# Substitutions in a nanobody directed at a DUF7768 domain-containing protein

The target was a DUF7768 domain-containing protein from Bacillota, and the sequence used may represent only one domain of it.

Target sequence: MMKRVYVCAPLGGNIEENLKKVKTYTAYALRCGTAPVVPHFYAECLDDNDPKDREIGLAAGMSLLWLCDEIWTFGDTVTDGMRAELKFCKNLNIRTRHITEKEIQNVLGGKTL

Starting nanobody sequence: DVQLVESGGGLVQAGGSLRLSCAASGFIFSDSDLYWGRQAPGKGREWVSDIILLINITYYASSVKGRFTISRDNAKNTLYLQMNNLKPEDTALYYCVKFDAEGPFKFKKVWGQGTQVTVSS

Co-folded model of the target and the binder:
């Protein structure tokens, strides 16, 4: 069965730049043969600067996280949303991995999206 | 009750070093996520560095990467920040933060009172 992998990466701050990076992380997970769960793309449908919309997005992501086989962290910063996701995974003993830029480049071979 | 007490700040010349400590009590330190933040005069709070226990990864703000090193000592219930090659821009009140998430809607943070770092030119 294909592993479902939750993509844990920054979104807040520069949303446009962070979504661009998230597309690369998603491509990495796909090329690793996983089924990536990427709630970051909900930001296209919500106003992440609105606290209520931010809560809706976090709740949706958390609802999907417990269904995932693993959580993979990306990027060189950590946000409050990422901290909450990782604490949730610790409490549920969901397997976690940090994916480095080197690992991404090894699989994508310098391709960018 | 949760207490976070920072120490180790002071006045230092540019290029110098300081080591900050955050002594923690009132909770199980080894199970808790703590991080460093700072607030420069007249500016908002800025995240500085974090250790994420679950993945054993350290994170740094781009402005301090390569100069600051975060660590923790579970036996002493203490979080550390080693600051090398200090710049005047690093002048700020430095504080540690305990982060909890009580659910997807509810983040709770406890801040220490902070320790002042002043870097002269």
């Amino acid at each position: 069965m294909m592993k479902r992998v939750y993509v844990c990466a920054p979104l807040g701050g520069n949303i446009e730049e962070n979504l661009k990076k998230v597309k690369t992380y998603t491509a990495y997970a796909l090329r690793c043969g996983t089924a990536p769960v990427v709630p970051h793309f909900y930001a296209e449908c919500l106003d992440d600067n609105d606290p209520k919309d931010r809560e809706i997005g976090l709740a949706a992501g958390m609802s999907l996280l417990w269904l995932c086989d693993e959580i993979w962290t990306f990027g060189d910063t950590v946000t409050d949303g990422m901290r909450a996701e990782l604490k949730f995974c610790k409490n549920l003993n969901i397997r976690t991995r940090h994916i480095t830029e080197k690992e991404i480049q090894n699989v994508l071979g310098g391709k960018t999206l | 009750d949760v207490q976070l007490v920072e120490s180790g700040g002071g006045l230092v010349q540019a290029g110098g070093s300081l080591r900050l400590s955050c002594a923690a009590s009132g909770f199980i330190f080894s199970d808790s996520d703590l991080y460093w933040g700072r607030q420069a005069p007249g500016k908002g709070r800025e995240w500085v560095s974090d250790i994420i226990l679950l993945i054993n990864i350290t994170y740094y703000a781009s402005s301090v990467k390569g100069r600051f090193t975060i660590s923790r000592d579970n036996a002493k219930n203490t979080l550390y920040l080693q600051m090398n090659n200090l710049k005047p821009e690093d002048t700020a009140l430095y504080y540690c933060v305990k982060f909890d998430a009580e659910g997807p809607f509810k983040f709770k943070k406890v801040w220490g009172q902070g320790t002042q770092v002043t870097v002269s030119s």

Numbering ran sequentially along each chain and followed no antibody scheme. The site on the target comprised the helical stretches E55–S63 and D80–K90, the loop G75–V78, and the strand residues T73 and T96–H98. It mixed nonpolar side chains, such as M62, V78 and L86, with charged ones, such as D80, R83, K87 and K90.

In the starting design, CDR2 and the neighbouring framework covered the target's loop and strands, CDR1 reached target R83 and K90, and CDR3 lay along the helices. Every statement about binding derived from a computed assessment of a predicted structure, and nothing was measured. In each round, a script applied substitutions to the best design so far, and these were carried forward only if the prediction improved.

## Round 1: Y35D+L54N+Y59I

The Y35D+L54N+Y59I variant was predicted to bind more weakly than the starting design. Binder Y35 had rested against target R83, L54 against target L86, C89, K90 and T96, and Y59 against the target loop at D76–V78. The variant could not be placed reliably, so lost packing was only a plausible explanation.

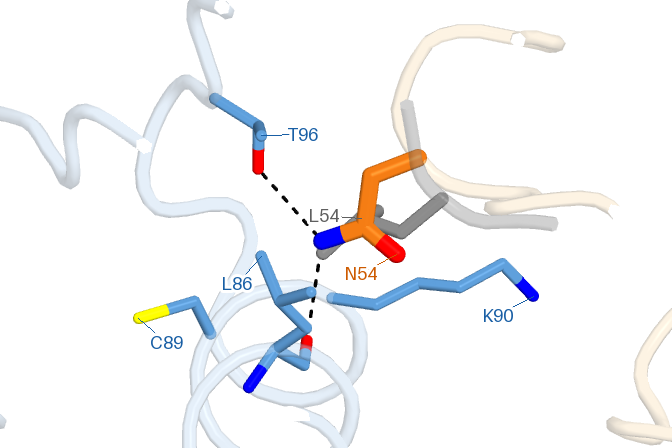
L54N beside target L86, C89, K90 and T96, with the old side chain in gray, the new one in orange and target residues in blue. Throughout, dashed lines are the polar contacts of just the one model drawn; the discussion ignores those that don't recur across predictions.

## Round 2: Y35F+Y59K

With Y35F+Y59K, predicted affinity decreased sharply. The first substitution removed a hydroxyl beside target R83, while the second replaced the ring covering target D76–V78 with a flexible, charged chain. No dependable model of the complex emerged, and their effects could not be separated.

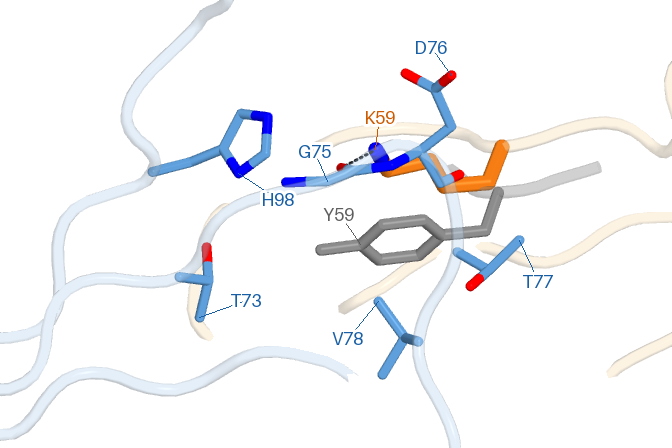
Y59K with target T73, G75–V78 and H98.

## Round 3: L54N+F99I

L54N+F99I was predicted to bind much more weakly. Asparagine introduced a polar group where leucine had met target L86, and isoleucine removed the ring lying against target D80 and R83. Either might have loosened the packing, but the modelled arrangement was too uncertain to tell.

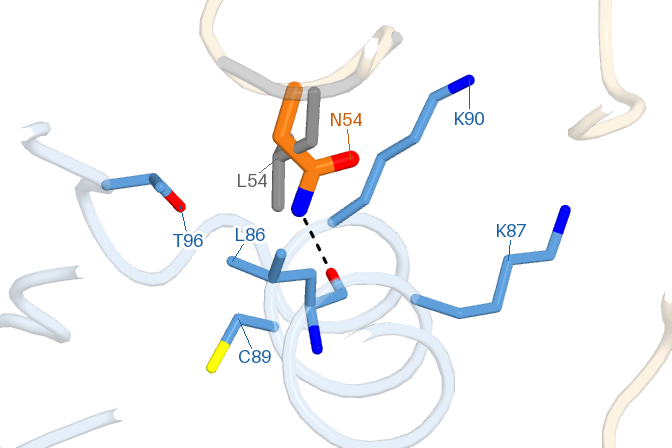
L54N with target L86, K87, C89, K90 and T96.

## Round 4: G103I

G103I left predicted affinity essentially unchanged, and the starting design was retained. Neither glycine nor isoleucine engaged the target consistently. Binder F107 gained a contact with target G81, without evident benefit.

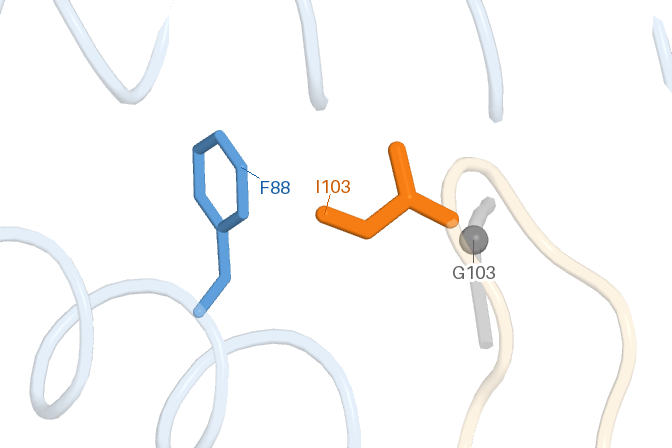
G103I shown with target F88.

## Round 5: Y35Q+D100E

A large decrease in predicted affinity followed Y35Q+D100E. Glutamine removed the aromatic surface beside target R83, and glutamate lengthened the side chain that had formed a salt bridge with target K87. The new contacts could not be established, although this was another unfavourable variant lacking binder Y35.

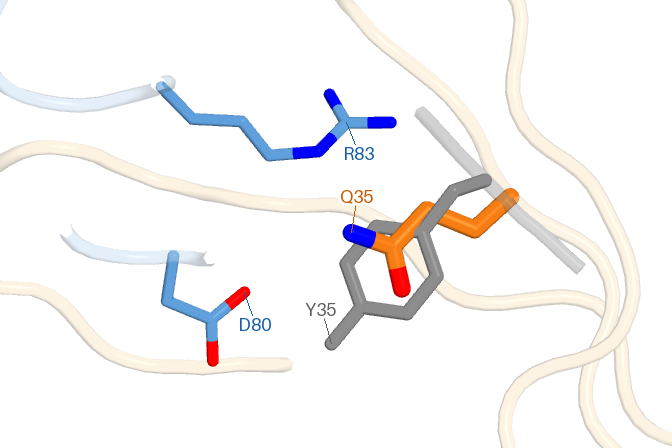
Y35Q with target D80 and R83.

## Round 6: A101L+F107I

The A101L+F107I variant was predicted to bind more tightly and became the best design so far. Binder A101 had reached only target A84, whereas leucine extended to target K87 and F88 as well. I107 preserved the contacts with target D80 and A84. Nearby, binder F105 left target E55 and replaced P104 against target M62. The wider nonpolar coverage of L101 was a plausible source of the gain, though it was not tested alone.

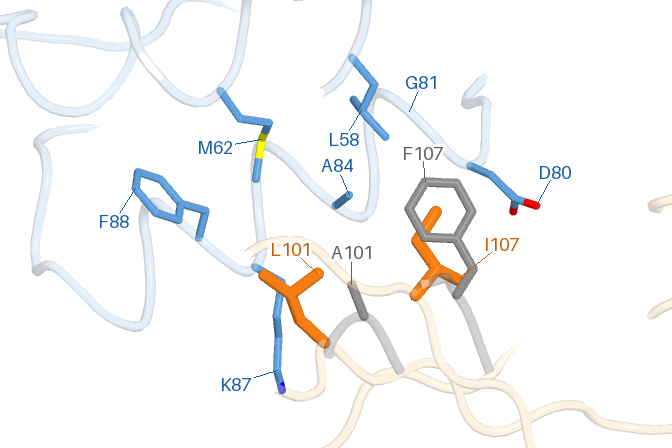
A101L+F107I with target L58, M62, D80, A84, K87 and F88.

## Round 7: I57V+K109Y

When I57V+K109Y was added, predicted affinity decreased. Valine still lay against target H98. Tyrosine packed against target D80 and hydrogen-bonded to it, but the lysine's salt bridge was gone, suggesting that a neutral partner suited this carboxylate less well than a positive one.

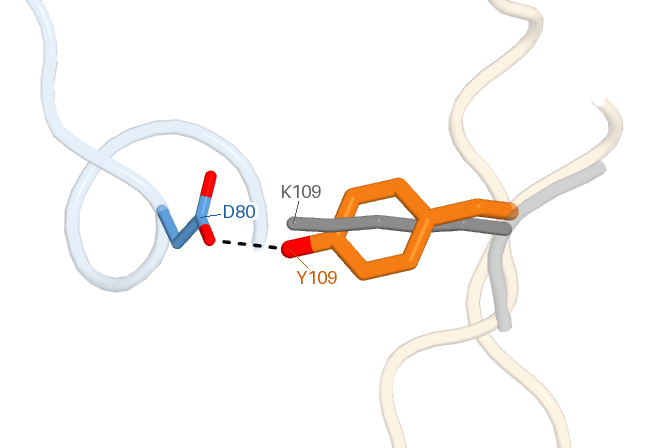
K109Y beside target D80.

## Round 8: F99Y+D100E+F105L+I107L

The F99Y+D100E+F105L+I107L variant was predicted to bind about as tightly as the round 6 design and was not kept. L105 added target L58, A84 and E85 to its contact with M62, L107 added target R83, and Y99 exchanged target D80 and A84 for K87. E100 lost the salt bridge to target K87, which paired with binder D33 instead. These gains and losses may have cancelled.

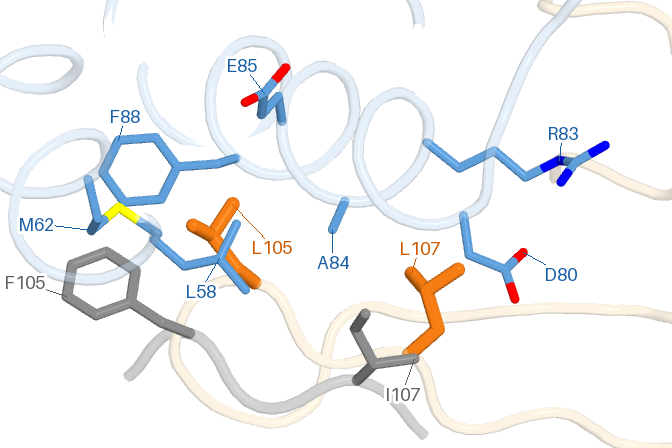
F105L+I107L with target L58, M62, D80, R83, A84 and E85.

## Round 9: L101K

L101K alone caused predicted affinity to decrease steeply. Leucine had sat among target A84, K87 and F88. Although the variant had no trustworthy placement, lysine probably fitted poorly because it brought a charge to a largely nonpolar patch beside the positively charged target K87.

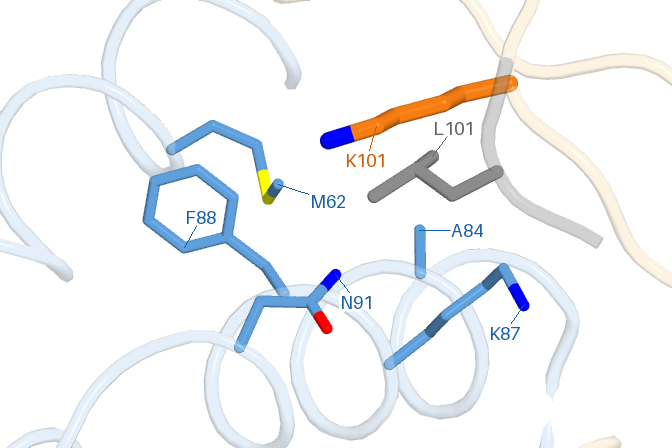
L101K with target M62, A84, K87, F88 and N91.

## Round 10: L53F+L54A+L101A+I107P

The combination L53F+L54A+L101A+I107P was predicted to bind far more weakly. Binder L53 had no stable partner, but the alanines shortened side chains that had covered target L86 and F88, and proline constrained the backbone near target D80 and A84. Packing may have suffered in both CDR2 and CDR3, though no reliable complex was available to confirm this.

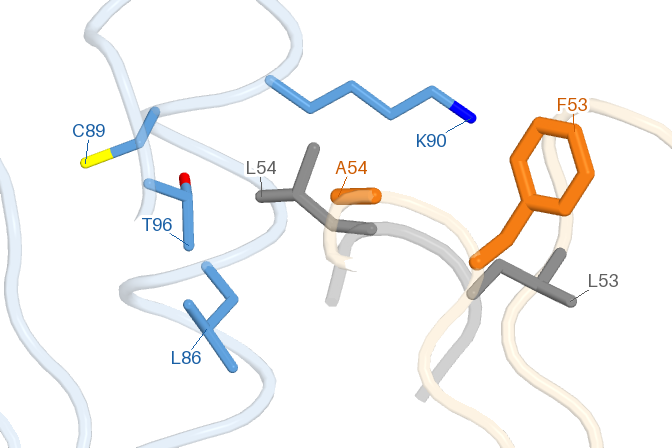
L53F+L54A with target L86, C89, K90 and T96.

## Round 11: L54I+I57V+F99Q

With L54I+I57V+F99Q, predicted affinity increased, and all three substitutions were carried forward. I54 stayed against target L86, K90 and T96 and added a backbone hydrogen bond to T96. V57 remained on target H98, now joined by binder I55. Q99 lost target A84 but still lay along D80 and R83, and it hydrogen-bonded to the target backbone at D80. The added hydrogen bonding may have outweighed the loss of the salt bridge between binder D100 and target K87.

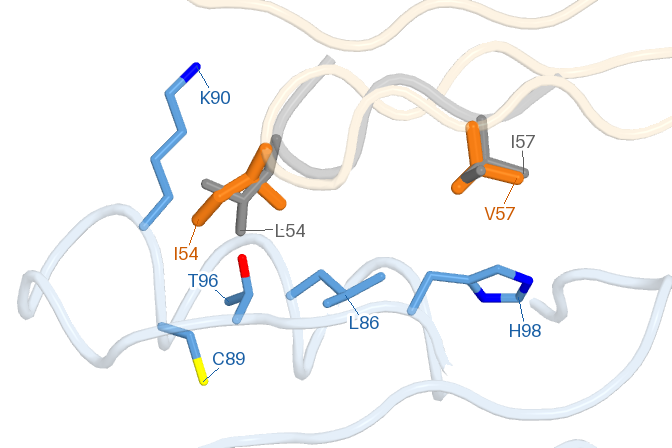
L54I+I57V with target L86, C89, K90, T96 and H98.

## Round 12: I54F+Y59I

I54F+Y59I was predicted to bind much more weakly than the round 11 design. F54 lost target L86 and the hydrogen bond to target T96, while I59 lost target T77. Binder I52, I55 and L101 also shed contacts, despite gains at D31 and D33. Both substitutions were hydrophobic, so a mismatch in shape seemed the likelier cause.

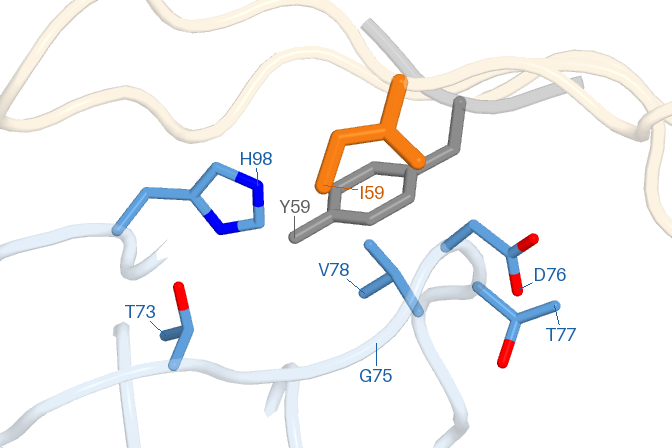
Y59I with target T73, G75–V78 and H98.

## Round 13: L53E

The L53E variant was predicted to bind more tightly and became the best design so far. Leucine had only grazed target K90, and glutamate found no lasting partner, so direct contacts did not explain the gain. Elsewhere, the backbone hydrogen bond of binder D31 moved from target K90 to K87, binder D33 and I55 gained target R83 and L86 respectively, and binder I52 left target V78. An acidic residue may have suited this lysine-bearing surface better than an exposed hydrophobic one.

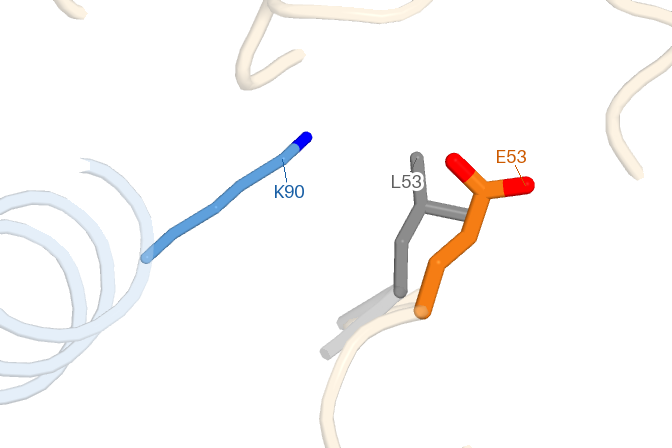
L53E shown with target K90.

## Round 14: D33E+F105E+I107S

After D33E+F105E+I107S, predicted affinity decreased greatly. E33 remained against target R83, but E105 gave up target A59 and M62, and S107 lost target A84 and scarcely reached D80. Polar side chains apparently could not replace the nonpolar cover over the helices, even though binder K106 moved onto target A84.

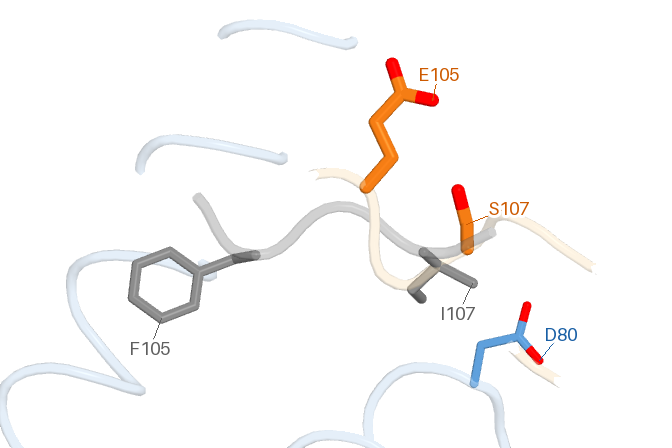
F105E+I107S with target D80, the old binder being superimposed on the new pose.

## Round 15: S30D+I54A+K109D

The S30D+I54A+K109D variant was predicted to bind far more weakly. Binder S30 had made a backbone hydrogen bond to target K90, and I54 had rested on target K90 and T96. K109D turned the salt-bridge partner of target D80 into a like charge. Repulsion and lost packing were both plausible, but the variant's position on the target remained unresolved.

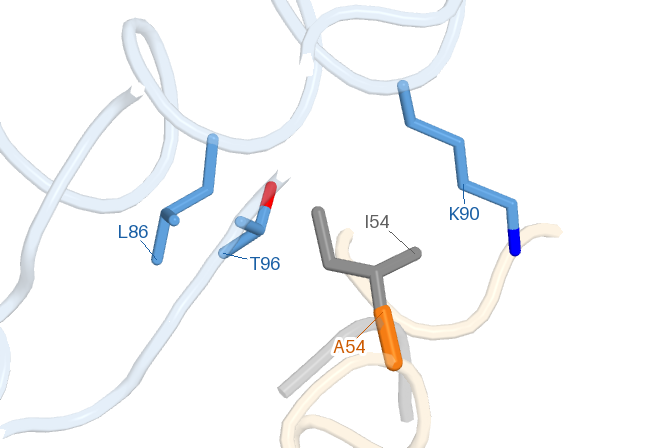
I54A with target L86, K90 and T96.

## Round 16: S32A+E102L+P104G+K108R

Predicted affinity for S32A+E102L+P104G+K108R increased over that of the round 13 design, and the set was retained. Position 32 only brushed target K87 before and after, the other positions made no persistent contact, and binder I55 lost target L86. The contacts offered no explanation, although an effect on CDR3 conformation was possible.

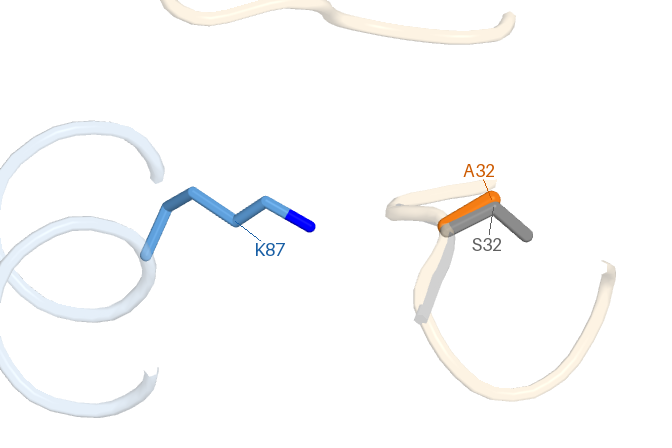
S32A beside target K87.

## Round 17: D33N+Y35N+I107V

D33N+Y35N+I107V brought a large decrease in predicted affinity. N33 traded packing against target R83 for a hydrogen bond to its backbone, and N35 hardly reached that arginine. V107 lost target L58 and only skimmed D80 and A84. The smaller side chains at binder positions 35 and 107 probably left the interface underfilled.

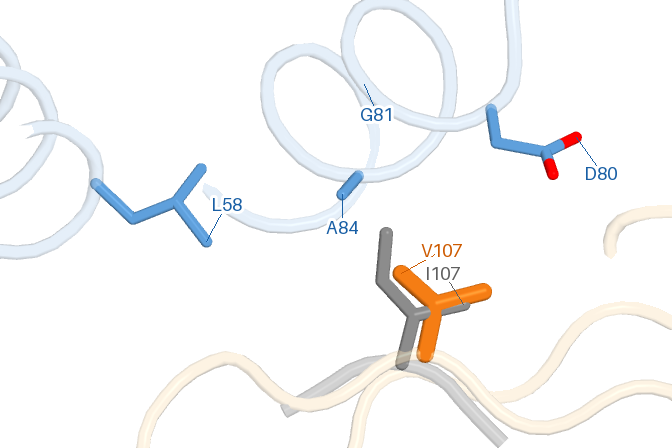
I107V with target L58, D80, G81 and A84.

## Round 18: A32S+I54L+Q99F+I107P

With A32S+I54L+Q99F+I107P, the nanobody was predicted to bind much more weakly. S32 stayed peripheral, and L54 preserved the isoleucine's contacts. However, F99 could not reproduce the glutamine's hydrogen bonds to target D80 and R83, and P107 no longer engaged target L58, D80 or A84. These last two substitutions were the likelier causes, though neither was isolated.

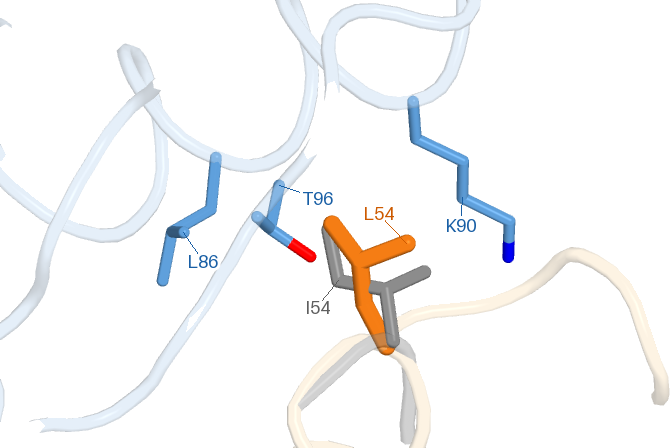
I54L with target L86, K90 and T96.

## Round 19: D33W+K106N

D33W+K106N decreased predicted affinity. Tryptophan lay on target L86 and K87, whereas aspartate had lain on target R83, and N106 lost a marginal contact with target E55. Target K90 exchanged its hydrogen bond with binder S30 for a salt bridge with binder D31. The bulky ring may have disturbed the seating of CDR1.

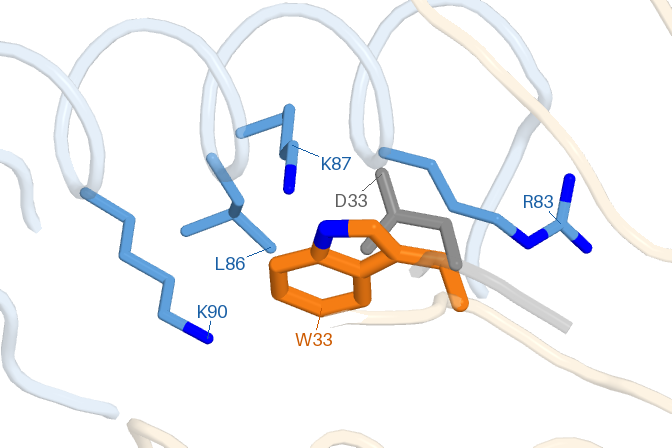
D33W with target R83, L86, K87 and K90.

## The resulting design and the target's preferences

The best design overall came from round 16 and carried S32A+L53E+L54I+I57V+F99Q+A101L+E102L+P104G+F107I+K108R. It was predicted to bind much more tightly than the starting design, and its interface was modelled with confidence.

Final nanobody sequence: DVQLVESGGGLVQAGGSLRLSCAASGFIFSDADLYWGRQAPGKGREWVSDIIEIINVTYYASSVKGRFTISRDNAKNTLYLQMNNLKPEDTALYYCVKQDLLGGFKIRKVWGQGTQVTVSS

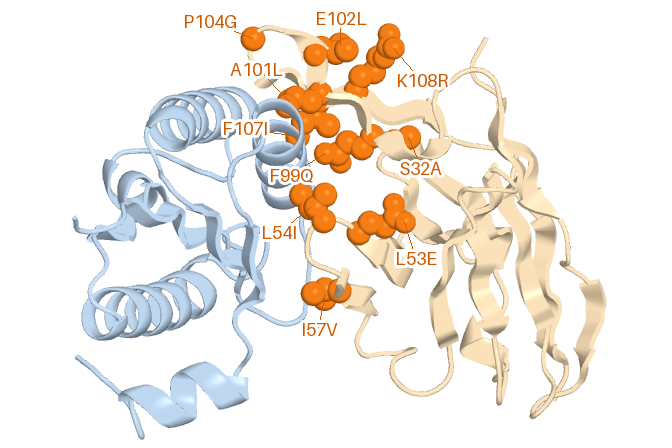
The final complex, with the target in pale blue, the binder in pale orange and side chains that differ from the start as orange spheres.

Over the target helices, the predictions favoured substantial nonpolar side chains in CDR3: leucine at 101 against target M62, A84, K87 and F88, phenylalanine at 105 against target A59, M62 and F88, and isoleucine at 107 against target L58, D80 and A84. Leucine appeared tolerable at 105 and 107. In CDR2, they favoured isoleucine or leucine at 54, near target L86 and T96, and accepted valine or isoleucine at 57, against target H98.

Around the target's charged residues, the favoured design placed Q99 where it could hydrogen-bond to target D80 and R83, paired binder K109 with target D80, and carried glutamate at the peripheral position 53. It retained binder Y35 on target R83 and Y59 on the target loop. Binder W47, D50 and I55 also supported the interface but were never varied.

The predictions argued most directly against lysine at binder position 101. They also disfavoured variants that replaced Y35 or Y59, removed the positive charge at 109, put alanine, asparagine or phenylalanine at 54, put glutamate at 105, or put serine, valine or proline at 107. Those substitutions always came with others, so their individual costs remained inferences.